Researcher: The target is a RING-type domain-containing protein from Eumetazoa, possibly just one domain of it.

Target sequence: MHIDMLMERRIKLEALNNHIICTICQGYLIDATTVTECLHTFCKSCLVKHLEENNTCPTCQQVIHQSHPLNYISFDRTMQDIVYKLVPELQDSEFLEQTTVVGYFPTP

Starting minibinder: QLLYKENSDLIARIKIEGIDKISKGRYTAEVEIYKYKRKDGKEFVLLEIDGFPIILDKRQYLRFLKMLESQ

All structures and binding outcomes here are computed predictions, not laboratory measurements.

What does Ile54Ala, in the binder's fourth strand, do?

Modeller: It scores far below the starting sequence. Ile54 rests against the target's Asp81, Ile82 and Lys85, and with alanine the binder cannot be placed reliably. A methyl group is probably too small to cover that stretch of helix.

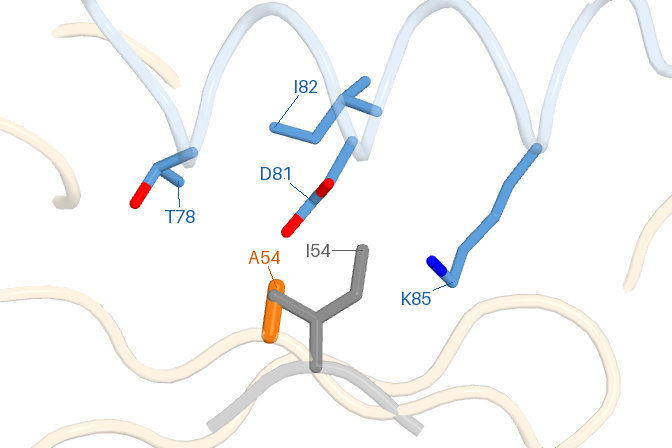
Ile54Ala, with the old side chain gray, the new one orange, and target residues including Asp81, Ile82 and Lys85 blue. Each close-up shows one of several predicted models, with close polar atoms joined by dashes; the description keeps to bonds found in a majority of the models.

Researcher: And Met67Leu, in the binder's second helix?

Modeller: Predicted binding is weaker. Methionine touches the target's Leu16, His19 and Met79. Leucine misses Leu16, and binder Ser70 also loses its hydrogen bond to target His19. The shorter, branched side chain seems to lack the reach.

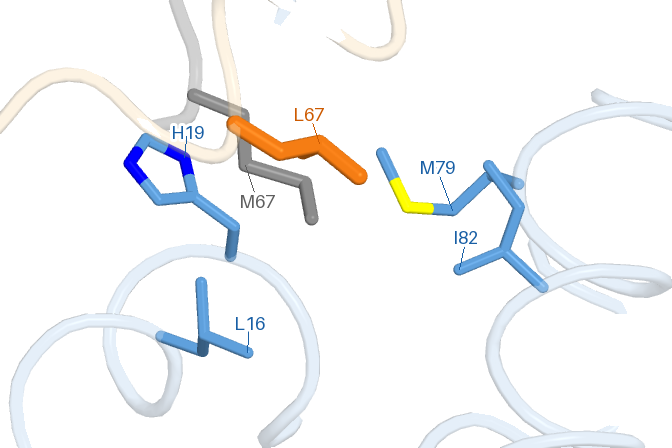
Met67Leu beside target Leu16, His19 and Met79.

Researcher: What about Leu10Phe, Tyr27Phe and Ile54Phe together, in the first, second and fourth strands?

Modeller: That variant scores far below the parent sequence, with no dependable bound arrangement. Leu10 only grazes target Met7, but Tyr27 contacts target Leu13 and hydrogen-bonds to the backbone of target Leu86. Removing its hydroxyl or crowding position 54 could be responsible, though the changes cannot be separated.

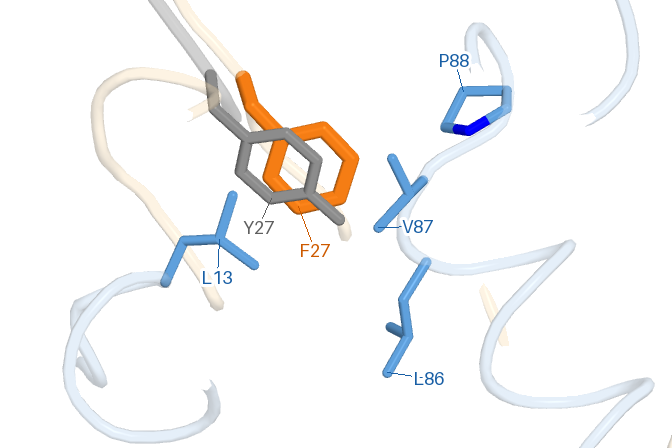
Tyr27Phe beside target Leu13 and Leu86.

Researcher: How does Ala12Glu fare, in the first strand?

Modeller: It is predicted to bind more tightly and becomes the parent sequence. Alanine hardly reaches the target's Leu6 and Met7, whereas glutamate forms a salt bridge with target Arg9. That charge pair plausibly reinforces the backbone pairing between this strand and the target's own.

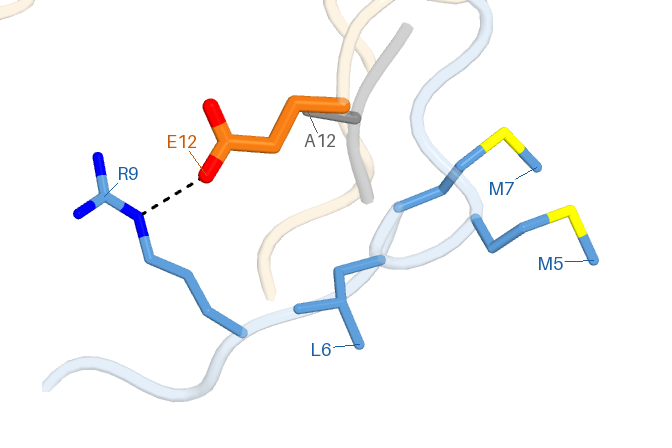
Ala12Glu beside target Leu6, Met7 and Arg9.

Researcher: Suppose we add Leu46Val in the third strand, Gln60Glu in the second helix and Gln71Asn at the C-terminus.

Modeller: The combination scores above the parent sequence, so all three changes carry forward. Glu60 keeps glutamine's hydrogen bond to target Thr78 and adds a salt bridge to target Arg77. Position 46 has no consistent target contact either way, and Asn71 only brushes target Ala15, where glutamine was in fuller contact. The bridge may help, but no variant isolates it.

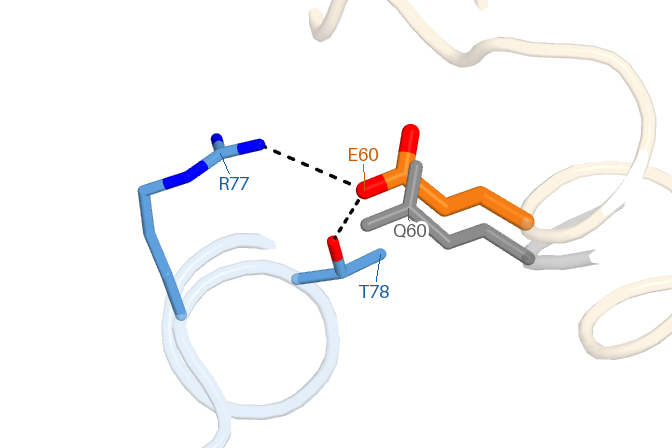
Gln60Glu beside target Arg77 and Thr78.

Researcher: What happens with Ala29Leu, in the second strand?

Modeller: Modelled binding tightens, making this the new parent sequence. Alanine has no lasting target contact, while leucine reaches target Leu86, probably extending the hydrophobic interface. The binder also shifts: its Lys21 meets target Glu89 and Tyr104, and its Asp20 trades a hydrogen bond with target Tyr28 for contact with Glu89.

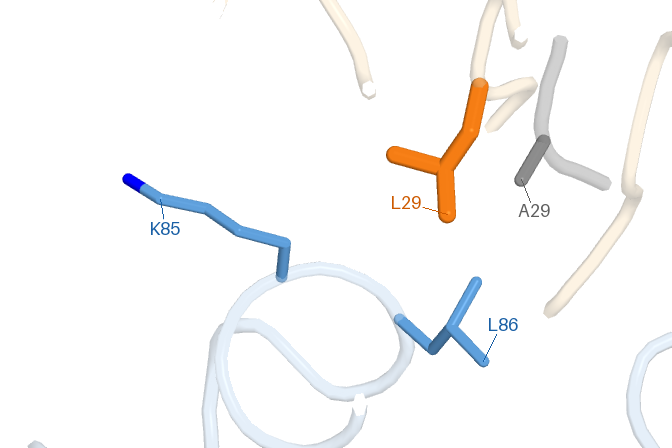
Ala29Leu beside target Lys85 and Leu86.

Researcher: Back in the second helix, what does Met67Lys do?

Modeller: It scores far below the parent sequence. Methionine lies against target His19, and with lysine no trustworthy complex emerges. Lysine has comparable length, so the likely problem is its charge in largely hydrophobic surroundings.

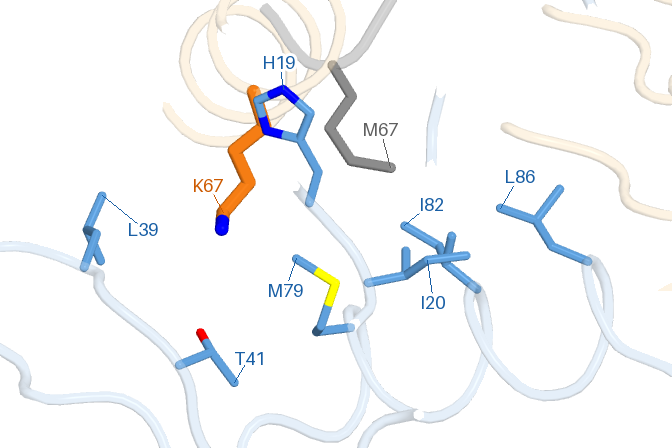
Met67Lys, laid onto the parent sequence's pose, near target His19, Met79 and Ile82.

Researcher: And Tyr27Lys, in the second strand?

Modeller: This variant is predicted to bind much more weakly. Lysine keeps the hydrogen bond to target Leu86's backbone, touches target Leu13 and forms a salt bridge with target Glu89. However, tyrosine's contact with target Pro88 disappears, as do those of binder Asp20 and Lys21 with Glu89. A charge pair apparently cannot replace the aromatic side chain.

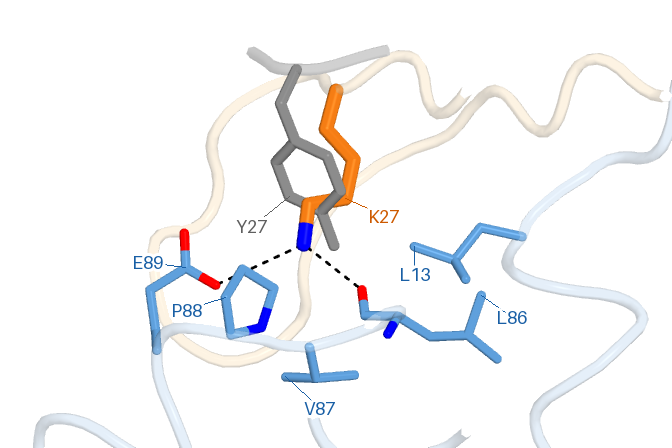
Tyr27Lys beside target Leu13, Leu86, Pro88 and Glu89.

Researcher: What about Arg63Leu and Leu68Pro in the second helix, with Ser70Asp just beyond it?

Modeller: Together they score far below the parent sequence. Leu63 gives up arginine's salt bridge to target Asp76, and Asp70 meets target Ile11, abandoning serine's hydrogen bond to target His19. Position 68 exchanges packing against target Arg9 and Ile11 for a backbone hydrogen bond to Arg9 and contact with target Ala15. Proline may also distort the helix, but each change's share is unknown.

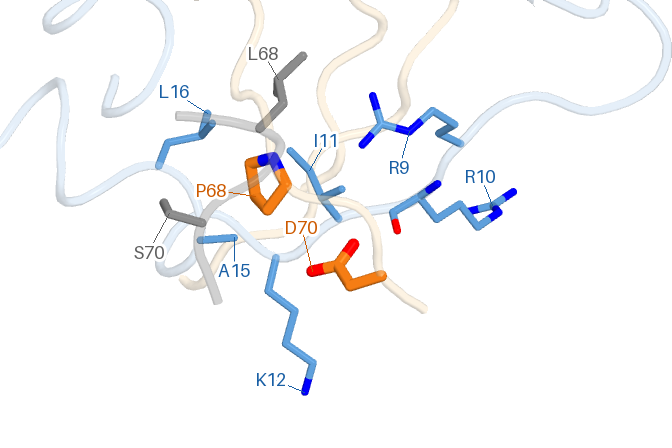
Leu68Pro and Ser70Asp near target Arg9, Ile11 and Ala15, with the old binder laid onto the new pose.

Researcher: How about Arg13Glu in the first strand, with Lys21Val and Ile22Arg in the following loop?

Modeller: Predicted binding is about the same, and the parent sequence stays. Position 13 only skims the target either way. Val21 keeps the backbone hydrogen bond to target Glu89 but loses target Tyr104 and Phe105, while Arg22 gains a salt bridge to target Asp92. These differences may cancel, or simply matter little.

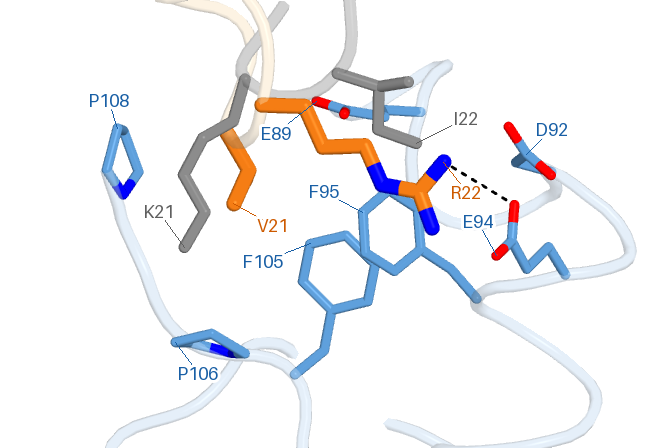
Lys21Val and Ile22Arg beside target Glu89, Asp92, Phe95 and Phe105.

Researcher: What comes of Asp9Lys, Leu29Met and Phe52Thr, in the first, second and fourth strands?

Modeller: Much weaker binding is predicted. Position 9 stays off the interface, Met29 touches target Lys85 as well as Leu86, and Thr52 adds a hydrogen bond to Lys85. Binder Phe64, however, loses target Ile82. Poorer hydrophobic packing is possible, but the contacts do not clearly explain so large a drop.

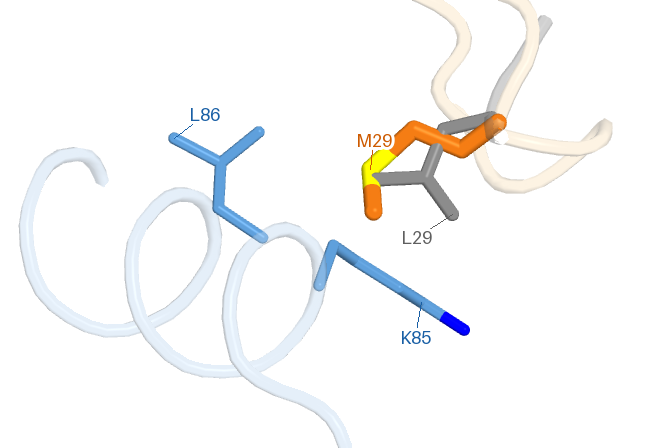
Leu29Met beside target Lys85 and Leu86.

Researcher: And Ser70Ile alone, in the binder's tail?

Modeller: It scores about level with the parent sequence and is not kept. Isoleucine swaps serine's hydrogen bond to target His19 for nonpolar contact with target Ile11 and Ala15, suggesting that the bond is replaceable.

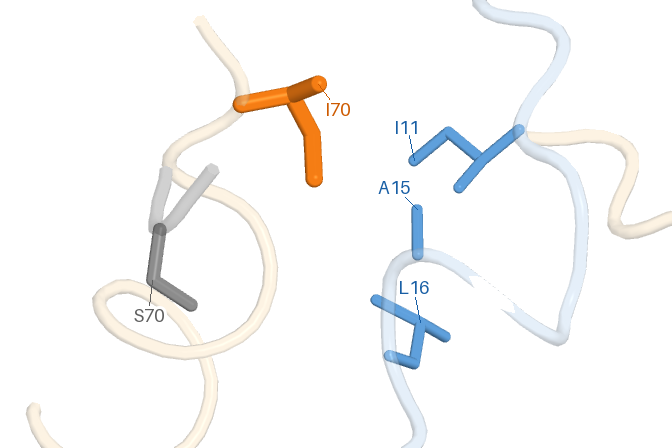
Ser70Ile near target Ile11 and Ala15, with the old binder laid onto the new pose.

Researcher: What about Glu12Asp in the first strand, with Arg59Met and Glu60Lys in the second helix?

Modeller: These score below the parent sequence. Asp12 still pairs with target Arg9, and Lys60 still hydrogen-bonds to target Thr78. Met59 loses arginine's hydrogen bond to the backbone of target Thr36 and most of its contact with target Leu39. That loss is a plausible cause, though it is not tested alone.

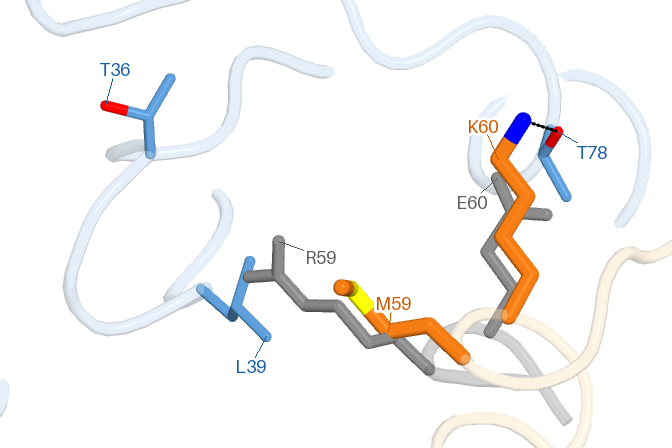
Glu60Lys and Arg59Met beside target Thr36, Leu39 and Thr78.

Researcher: What does Asp20Gly do, at the end of the first strand?

Modeller: It is expected to bind far more weakly. Aspartate sits against target Glu89 despite their like charges, while glycine makes no stable contact. The binder shifts, separating its Glu12 from target Arg9 and its Ile14 from target Ile11. Glycine's flexibility may loosen the whole strand.

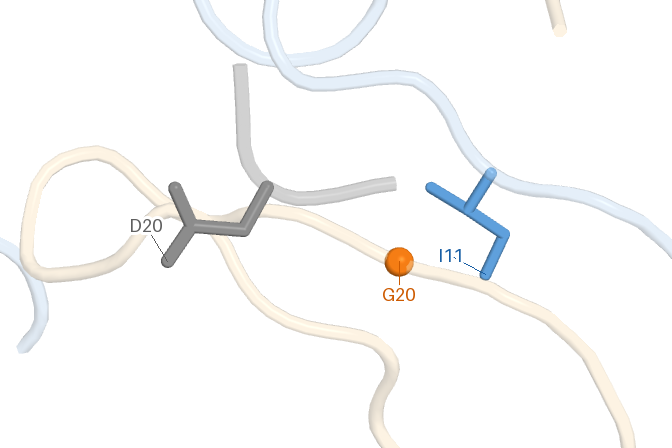
Asp20Gly and target Ile11, with the old binder laid onto the new pose.

Researcher: And Ile16Phe, in the same strand?

Modeller: The variant scores far below the parent sequence. Phenylalanine keeps isoleucine's contacts with target Leu13 and Leu16 and adds target Ile11 and Leu86, but binder Asp20 and Lys21 lose their hold on target Glu89. The bulkier ring may disturb the surrounding fit even as it touches more.

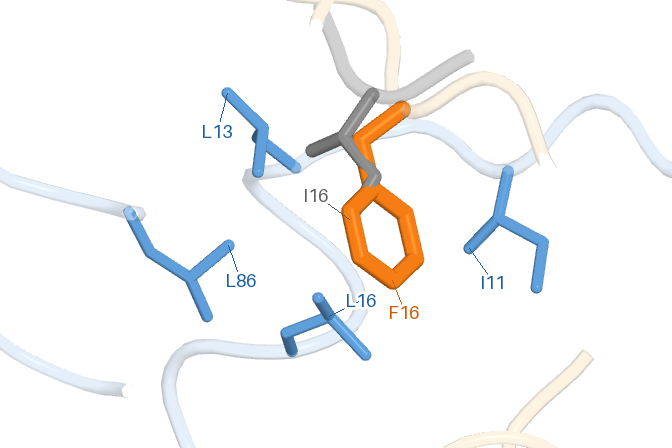
Ile16Phe among target Ile11, Leu13, Leu16 and Leu86.

Researcher: How does Lys21Pro fare, in the loop after that strand?

Modeller: Computed binding is essentially unchanged, so the parent sequence stands. Proline lacks lysine's hydrogen bonds to target Glu89 and Phe105 but nestles against target Tyr104 and Phe105, and binder Asp20 gains a hydrogen bond to Tyr104. This loop seems adaptable.

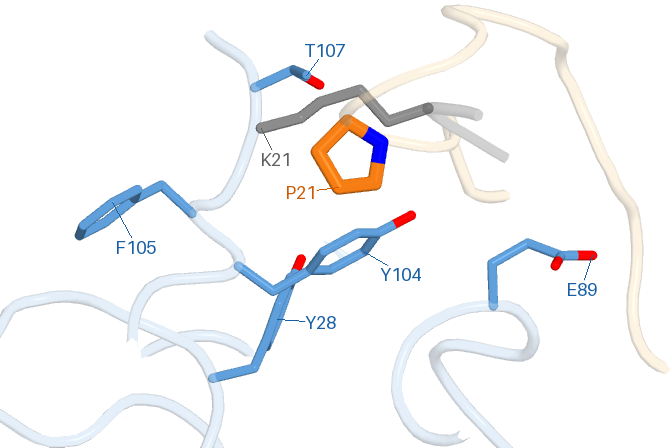
Lys21Pro beside target Glu89, Tyr104 and Phe105.

Researcher: Which design is best overall?

Modeller: The one carrying Ala12Glu, Ala29Leu, Leu46Val, Gln60Glu and Gln71Asn. It scores far above the start, with a confidently predicted interface.

Final sequence: QLLYKENSDLIERIKIEGIDKISKGRYTLEVEIYKYKRKDGKEFVVLEIDGFPIILDKREYLRFLKMLESN

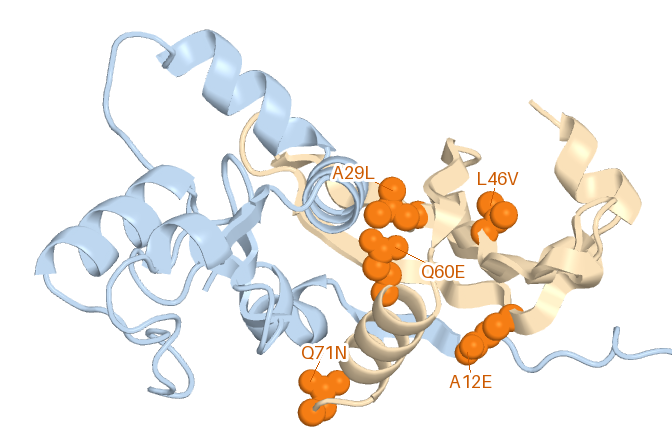
The whole final complex, with the target pale blue, the binder pale orange and side chains that differ from the start as orange spheres.

Researcher: What does this target want from a binder?

Modeller: The predictions favor a binder strand whose Lys15 and Glu17 pair with the target's backbone from Arg9 to Leu13. That strand does best with an acidic residue at 12 facing target Arg9, and isoleucine rather than phenylalanine at 16.

They also favor hydrophobic cover for the target's helix around Ile82, Lys85 and Leu86, supplied by binder Tyr27, Leu29, Leu47, Ile49, Phe52, Ile54 and Phe64. In the binder's second helix, position 67 prefers long, uncharged methionine. Its neighbours Arg59, Glu60 and Arg63 provide polar links to target Thr36, Thr78 and Asp76, although their support comes only from combined changes.

Binder positions 21 and 70 appear tolerant. The predictions argue against alanine at 54, glycine at 20, lysine at 27 or 67 and, less certainly, proline in the second helix. An added contact seems to help only when it suits the surrounding fit.